Binder notes: an exposed strand on an LGFP repeat-containing protein from Cellulosimicrobium

A tyrosine on an exposed strand gives this site its character: its flat aromatic ring is open to a partner's side chains, and its backbone is free to pair with a partner's strand. It belongs to an LGFP repeat-containing protein from Cellulosimicrobium, and the chain modelled here may be only one domain of it.

Target sequence: ACAQRFERGTLTYRPGTPTVYVIGALHTAWQKEGAESGAFGFPTGAERRSGSHTLQDFERGVLVFTPQATVLRLRTEIAQAWRTNQARLGFPLADEVRVGTDRSQRFERGSVVVRANGSVVISAP

The working design at the outset is an 82-residue minibinder.

Starting design: MSSEFFELTLEEMEEFARFIAEEAAREKGRPPEDATVTIDFSRYGDRVDAEIEIRFPGGPPQVISEEEIARLYERFLRFKAQ

Structure prediction before any mutation:
């Protein structure tokens, strides 16, 4: 049967980096953020499966495609904290929120808070 | 010959981007590592419609015309046939 859909994506060839592409729901979310010129920058790796989730790393964050067909955004310091604490924290449940001057993001088993002074606090059992 | 449709897998698109970078650099007398190529594509199976930009250090991105994309694609196919 003819698929009536187009797969949209962006492929970037940059000297000195792996050539990768961004497609599907991750591409849609990345485009909304301004693509390579936006908050996340260029992709730094191919999309990869992690359990029931699909992930893609970018210069300044991670985009996470969930089993609920949504895309969640891990930005800057929170993405960095998650990369080293993924097993402890689990996957993100929602995008970050502002709590006063702090940035807070909820995960399956905890949270990450970035304080105004730049400190990063991981709370997990 | 329109840039609206190419028959390319995603792997071939990566190869095509490199080919474009090398051709563009050669035409400008620049090393191939100077060129950045961005392909914004829509795919239906292996049929691809693409917008292509090339950028060199210190300059703005340059959008490649549909005619030039078609010419590059034909040259790419000949390059791959070797």
């Amino acid at each position: 049967a003819c698929a009536q859909r187009f797969e949209r994506g962006t492929l970037t060839y940059r000297p000195g980096t792996p050539t990768v592409y961004v497609i599907g729901a991750l591409h849609t979310a990345w485009q909304k953020e301004g693509a390579e010129s936006g908050a996340f920058g260029f992709p730094t790796g191919a999309e990869r499966r992690s359990g029931s989730h699909t992930l893609q790393d970018f210069e300044r964050g991670v985009l996470v495609f969930t089993p609920q067909a949504t895309v969640l955004r891990l930005r800057t310091e929170i993405a960095q904290a998650w990369r080293t604490n993924q097993a402890r924290l689990g996957f993100p449940l929602a995008d970050e929120v502002r709590v006063g001057t702090d940035r807070s993001q909820r995960f399956e088993r905890g949270s990450v808070v970035v304080r105004a002074n730049g400190s990063v606090v991981i709370s997990a059992p | 010959m329109s840039s609206e449709f190419f028959e390319l897998t995603l792997e071939e698109m990566e190869e095509f981007a490199r080919f474009i970078a090398e051709e563009a650099a050669r035409e400008k007398g620049r090393p191939p590592e100077d060129a950045t190529v961005t392909i914004d594509f829509s795919r239906y199976g292996d049929r691809v419609d693409a917008e292509i930009e090339i950028r060199f250090p210190g300059g703005p991105p340059q959008v490649i015309s549909e005619e030039e994309i078609a010419r590059l694609y034909e040259r790419f196919l000949r390059f791959k046939a070797q």

The tyrosine is the target's Tyr13. Strand 1 of the binder runs alongside the target segment from Glu7 to Tyr13, with backbone hydrogen bonds from the binder's Val37, Ile39, Phe41 and Arg43 to the target's Tyr13, Leu11, Gly9 and Glu7. Helix 1 of the binder covers the side chains: Leu10 rests on the target's Tyr21, Met13 on Leu11, and Arg18 and Ala21 on Tyr13. Every structure here, and every effect on binding, is a model's reasonable estimate and not a laboratory result.

Trial 1 makes the swap p.Ile39Tyr, in the middle of binder strand 1, and it is predicted to weaken binding. Tyr39 keeps the backbone hydrogen bond to the target's Leu11 and adds side-chain packing on it. Elsewhere, the binder's Arg43 loses its salt bridge with the target's Glu7. The added packing doesn't account for the drop; a ring may simply be too bulky here. The working design stays as it was.

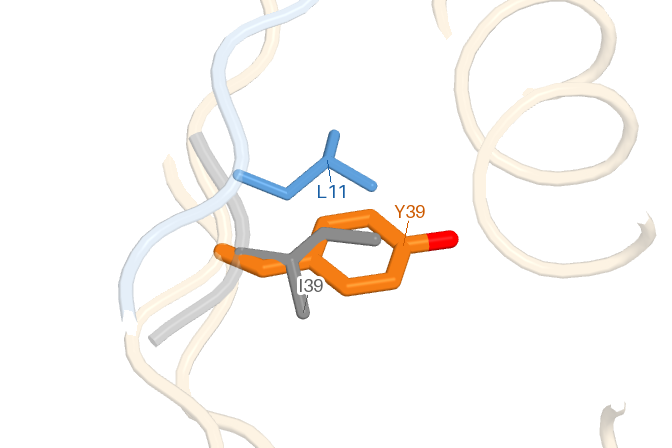
Close-up of p.Ile39Tyr, with the old side chain in gray, the new one in orange and the target's Leu11 in blue. Throughout, dashed lines are the polar contacts of just the one model drawn; the discussion ignores those that don't recur across predictions.

Trial 2 makes the swap p.Val37Ile, beside the target's Tyr13, and the score hardly moves. The backbone hydrogen bond to Tyr13 remains, and the larger Ile37 now packs on that residue too. Against this, the binder's Ser42 loses its hydrogen bond to the target's Arg8. Both side chains are aliphatic and similar in size, which fits the small effect. The swap is not carried forward.

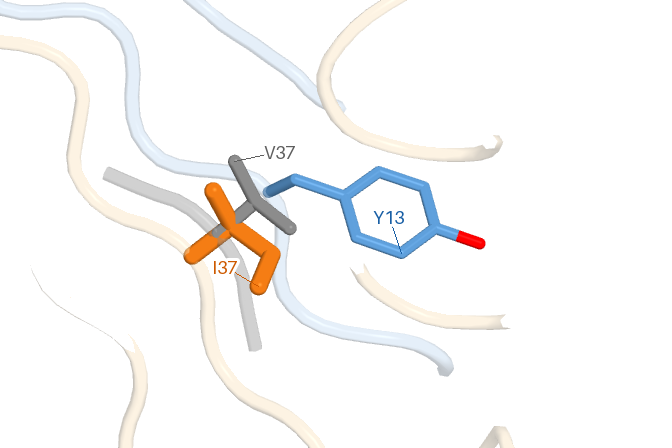
Close-up of p.Val37Ile beside the target's Tyr13.

Trial 3 makes the swap p.Phe41Tyr, further along the same strand, and the modelled interaction is about as strong as before. Phe41 packs on the target's Gly9, Thr10 and Ile23; Tyr41 keeps the first two and exchanges Ile23 for Tyr21. The backbone hydrogen bond to Gly9 holds. The binder's Arg55 gains a salt bridge with the target's Glu36, while Arg43 loses its own with Glu7. Keeping an aromatic ring probably keeps the change small. The working design stands.

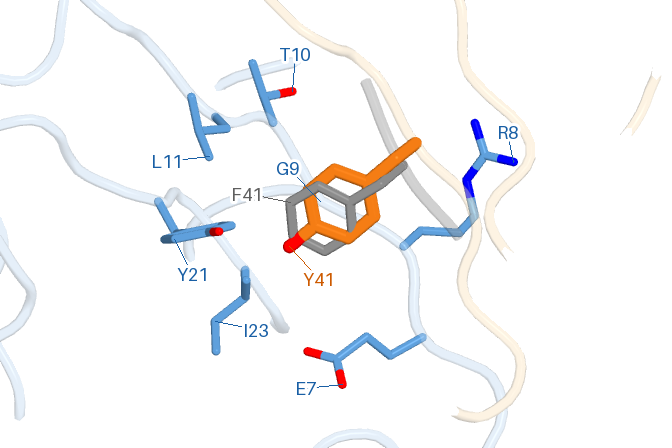
Close-up of p.Phe41Tyr, with the target's Glu7, Arg8, Gly9, Thr10, Leu11, Tyr21 and Ile23.

Trial 4 makes the swap p.Tyr44Phe, near the end of binder strand 1, and it scores level with the working design. Tyr44 packs on the target's Gln4 and Phe6, and Phe44 does the same without the hydroxyl. That group formed no listed contact with the target, so its loss plausibly costs little. The design carried forward is unchanged.

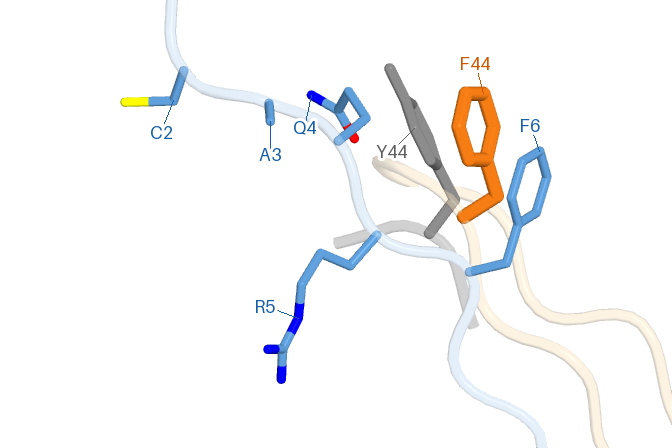
Close-up of p.Tyr44Phe, with the target's Cys2, Ala3, Gln4, Arg5 and Phe6.

Trial 5 makes the swap p.Ala35Arg, in the loop just before binder strand 1, and it is inferior by the score. Ala35 sits at the rim, only grazing the target's Tyr13 and Pro15, and the much longer Arg35 does no more. Small packing gains elsewhere, such as the binder's Thr36 on the target's Phe42, don't offset the loss. A positive charge may be unwelcome near the target's Arg14. Ala35 stays.

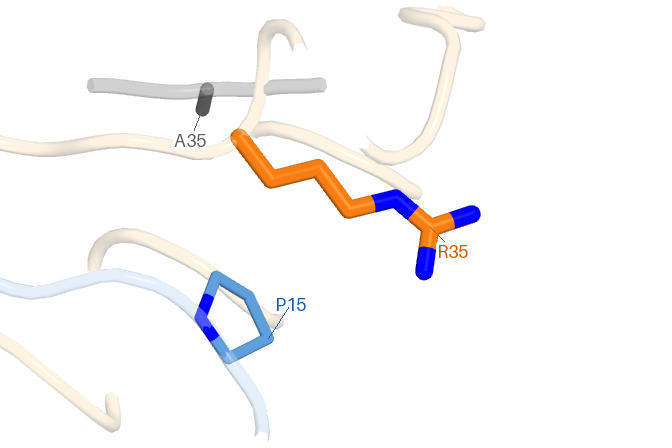
Close-up of p.Ala35Arg near the target's Pro15, with the old binder laid onto the new pose.

Trial 6 makes the swap p.Ala35Met at the same loop position, and predicted binding is essentially unchanged. Met35 has only slight contact with the target's Tyr13, Arg14 and Pro15. The binder's Val37 now packs on Tyr13, but Met13 no longer packs on Leu11. Met35 is long but uncharged, so length alone seems tolerable at this rim. The working design is kept.

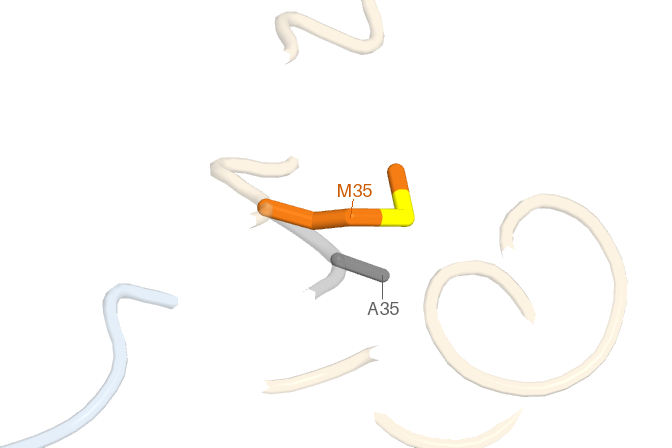
Close-up of p.Ala35Met, where no target residue is close enough to be drawn.

Trial 7 makes the swap p.Leu10Met, on helix 1 of the binder, and it is predicted to strengthen binding. Leu10 packs on the target's Tyr21, and Met10 does the same, with no other contact gained or lost. The contact list therefore doesn't explain the gain; the more flexible methionine may suit the aromatic ring better. Met10 becomes part of the working design.

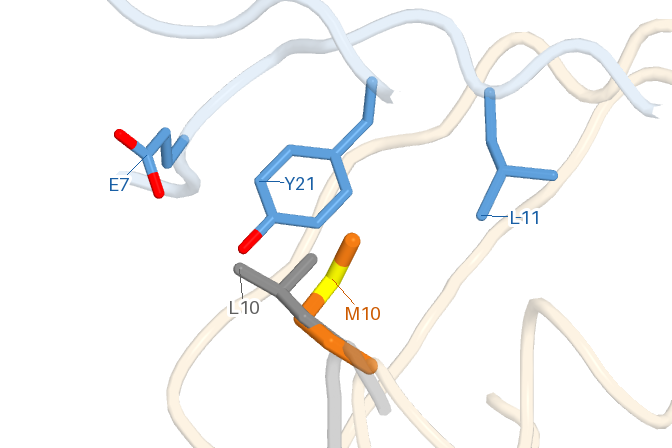
Close-up of p.Leu10Met, with the target's Glu7, Leu11 and Tyr21.

Trial 8 makes the swap p.Ser42Glu, on binder strand 1, and it scores much the same as the working design. Ser42 packs on the target's Phe6 and hydrogen-bonds to Arg8. Glu42 gives up Phe6 but packs on Arg8 and forms a salt bridge with it. The opposite charges suit each other, though the gain may be cancelled by the contact lost. The swap is set aside.

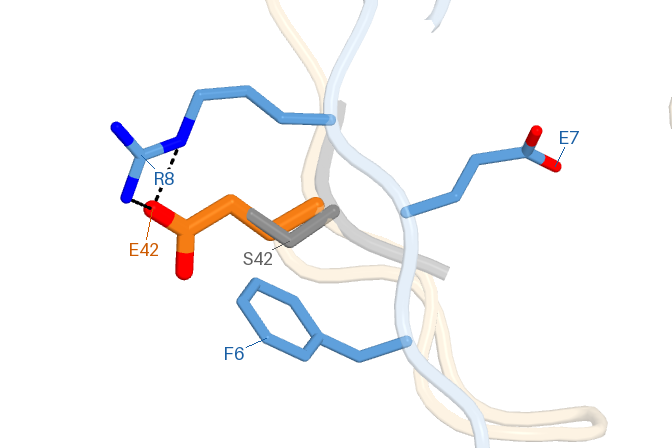
Close-up of p.Ser42Glu, with the target's Phe6, Glu7 and Arg8.

Trial 9 returns to p.Ile39Tyr, now with Met10 in place, and it scores far below the working design. Tyr39 again keeps its backbone hydrogen bond to the target's Leu11 and packs on it. The binder's Met13 and Phe41 both gain packing on Tyr21, while Glu14 loses Leu11 and Phe41 loses Ile23. These contacts don't explain so large a drop, though the bulk of the ring remains a plausible cause. Ile39 stays.

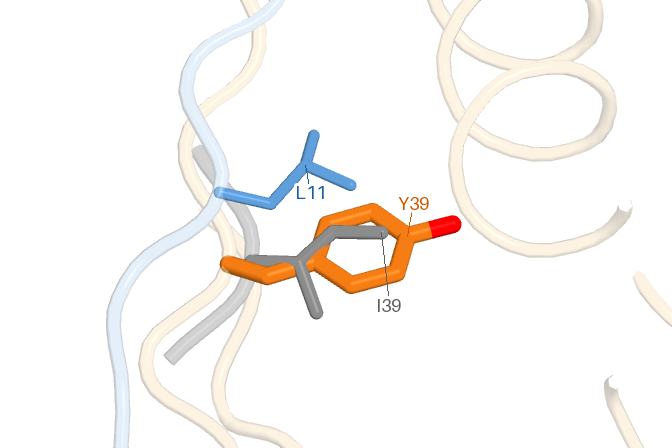
Close-up of p.Ile39Tyr in the Met10 design, with the target's Leu11.

Trial 10 makes the swap p.Ala35Lys, back in the loop, and the modelled interaction gets weaker. Lys35, like Ala35, only brushes the target's Tyr13 and Pro15. The one gain is elsewhere, where the binder's Phe41 packs on the target's Tyr21. As with Arg35, the added positive charge near the target's Arg14 is a likely cause. Ala35 is retained.

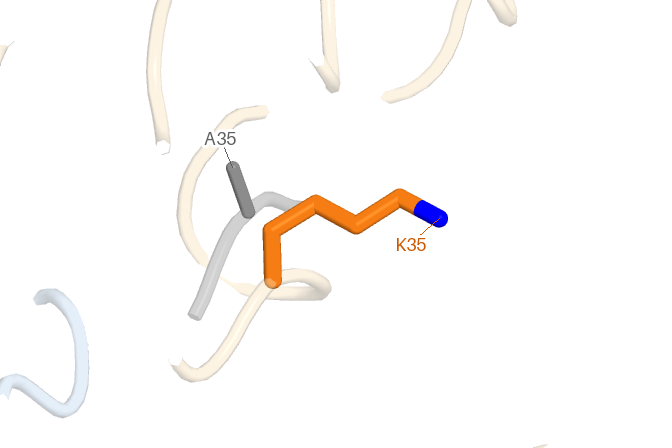
Close-up of p.Ala35Lys, where no target residue is close enough to be drawn.

Trial 11 makes the swap p.Phe41Lys, on binder strand 1, and it is predicted to impair binding. The backbone hydrogen bond to the target's Gly9 survives, but the packing on Gly9, Thr10 and Ile23 goes. The side chain of Lys41 instead packs on Phe6 and hydrogen-bonds to its backbone. Nearby, the binder's Arg43 loses its backbone hydrogen bond with Glu7. A charged chain is probably a poor replacement for the ring's nonpolar packing. Phe41 remains.

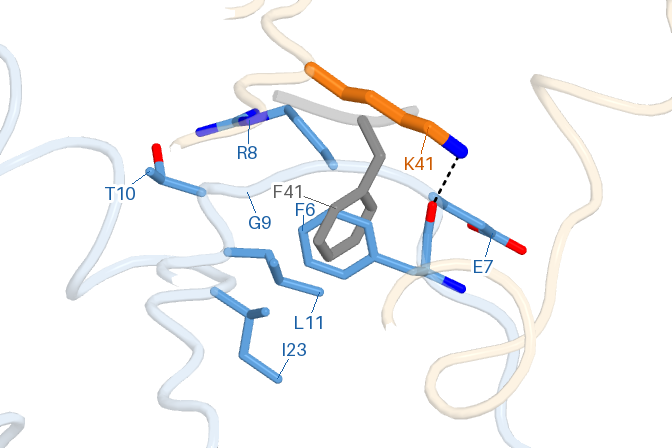
Close-up of p.Phe41Lys, with the target's Phe6, Glu7, Arg8, Gly9, Thr10, Leu11 and Ile23.

Trial 12 makes the swap p.Phe41Val at that position, and it is far inferior by the score. The model doesn't settle on a trustworthy docked arrangement, so there are no contacts to compare. Valine is nonpolar but much smaller than phenylalanine, and may fill too little of the space. The working design is untouched.

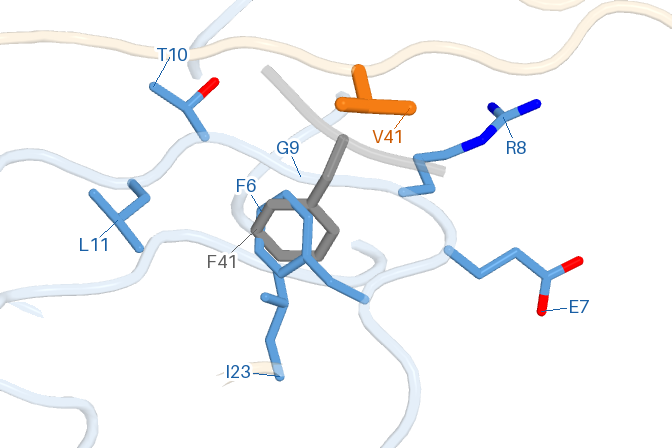
Close-up of p.Phe41Val, with the target's Phe6, Glu7, Arg8, Gly9, Thr10, Leu11 and Ile23.

Trial 13 makes the swap p.Phe5Tyr, in the loop ahead of helix 1, and it leaves the score about where it was. Neither Phe5 nor Tyr5 holds a steady contact with the target, so a small effect is unsurprising. Phe5 is kept.

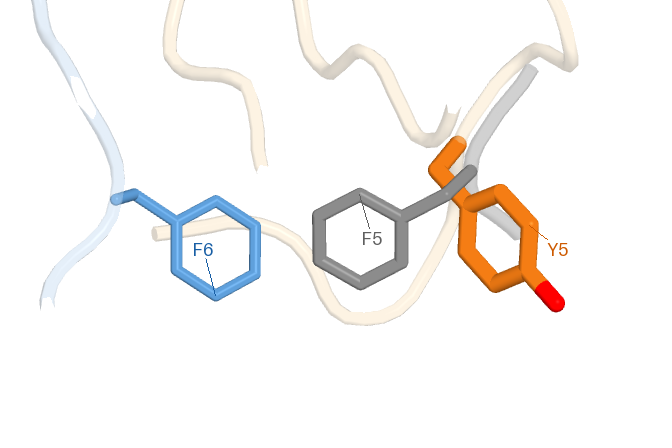
Close-up of p.Phe5Tyr, with the target's Phe6.

Trial 14 repeats p.Tyr44Phe, now in the Met10 design, and again there is no real change in predicted binding. Tyr44 packs on the target's Phe6; Phe44 packs on Phe6 and Gln4. The aromatic ring is what the two share, and the hydroxyl seems to matter little. Tyr44 stays.

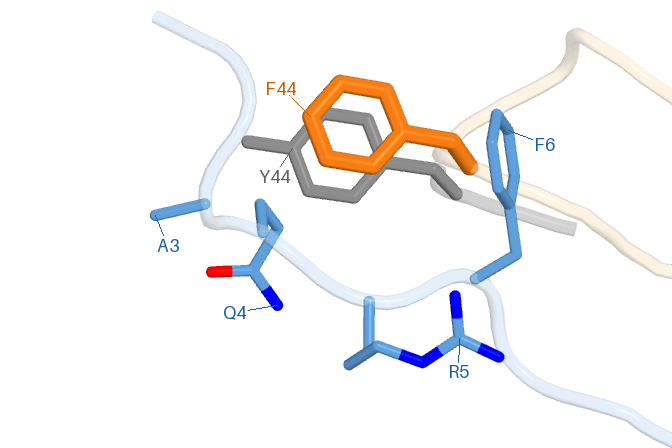
Close-up of p.Tyr44Phe in the Met10 design, with the target's Ala3, Gln4, Arg5 and Phe6.

Trial 15 repeats p.Val37Ile in the same design, and it neither gains nor loses noticeably by the score. Ile37 keeps the backbone hydrogen bond to the target's Tyr13 and adds packing on it, while the binder's Glu14 stops packing on Leu11. The two aliphatic side chains again look interchangeable. Val37 stays.

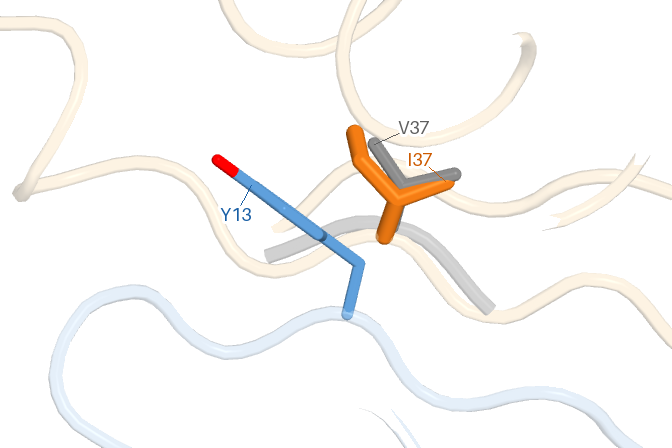
Close-up of p.Val37Ile in the Met10 design, beside the target's Tyr13.

Trial 16 makes the swap p.Phe41Gln, and it is superior by the score. Gln41 keeps the backbone hydrogen bond to the target's Gly9, gives up the ring's packing on Gly9, Thr10 and Ile23, and gains a hydrogen bond to Tyr21. Around it, the binder's Glu14 shifts from Leu11 to Tyr13 and hydrogen-bonds to Thr19, and Val37 packs on Tyr13. An uncharged polar side chain that can hydrogen-bond to Tyr21 plausibly suits this spot. Gln41 is carried forward.

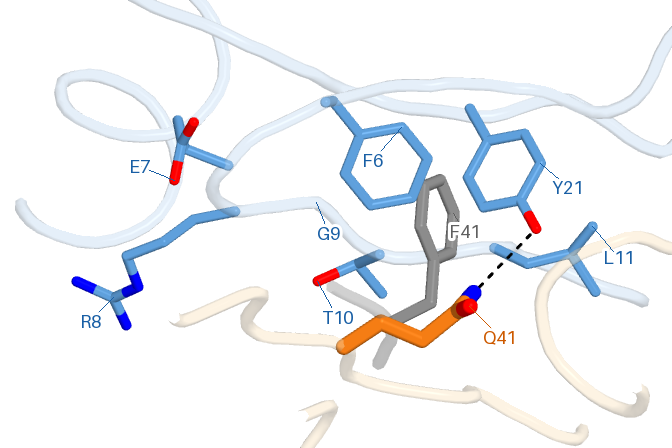
Close-up of p.Phe41Gln, with the target's Phe6, Glu7, Arg8, Gly9, Thr10, Leu11 and Tyr21.

The best design overall is thus the starting one with p.Leu10Met/p.Phe41Gln, and its predicted binding is far stronger than at the start.

Final design: MSSEFFELTMEEMEEFARFIAEEAAREKGRPPEDATVTIDQSRYGDRVDAEIEIRFPGGPPQVISEEEIARLYERFLRFKAQ

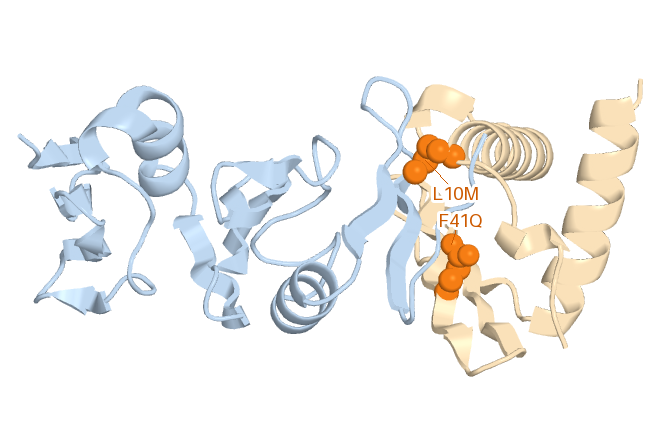
The whole final complex, with the target in pale blue, the binder in pale orange and the side chains that differ from the start as orange spheres.

What this target wants, as far as the predictions show, is a strand alongside Glu7 to Tyr13 and a helix over Leu11, Tyr13 and Tyr21. On the binder's strand, position 39 favors isoleucine over tyrosine, which lowers the score in both designs tried. Position 37 accepts valine or isoleucine. Position 41 favors glutamine; phenylalanine and tyrosine score alike below it, lysine is worse and valine far worse. Position 42 takes serine or glutamate, and position 44 takes either aromatic residue, with or without the hydroxyl.

On the helix, position 10 favors methionine over leucine, though no contact explains why. In the loop, position 35 tolerates alanine or methionine, while arginine and lysine both cost predicted binding, so added positive charge is best avoided there. Extra contacts alone are a poor guide: Tyr39 gains packing and still loses. One feature remains untested: the binder's Glu53 sits close to the target's Glu36, a like-charge pairing, while Arg55 forms a salt bridge with that same residue. A neutral or positive side chain at position 53 would be a reasonable next swap to model.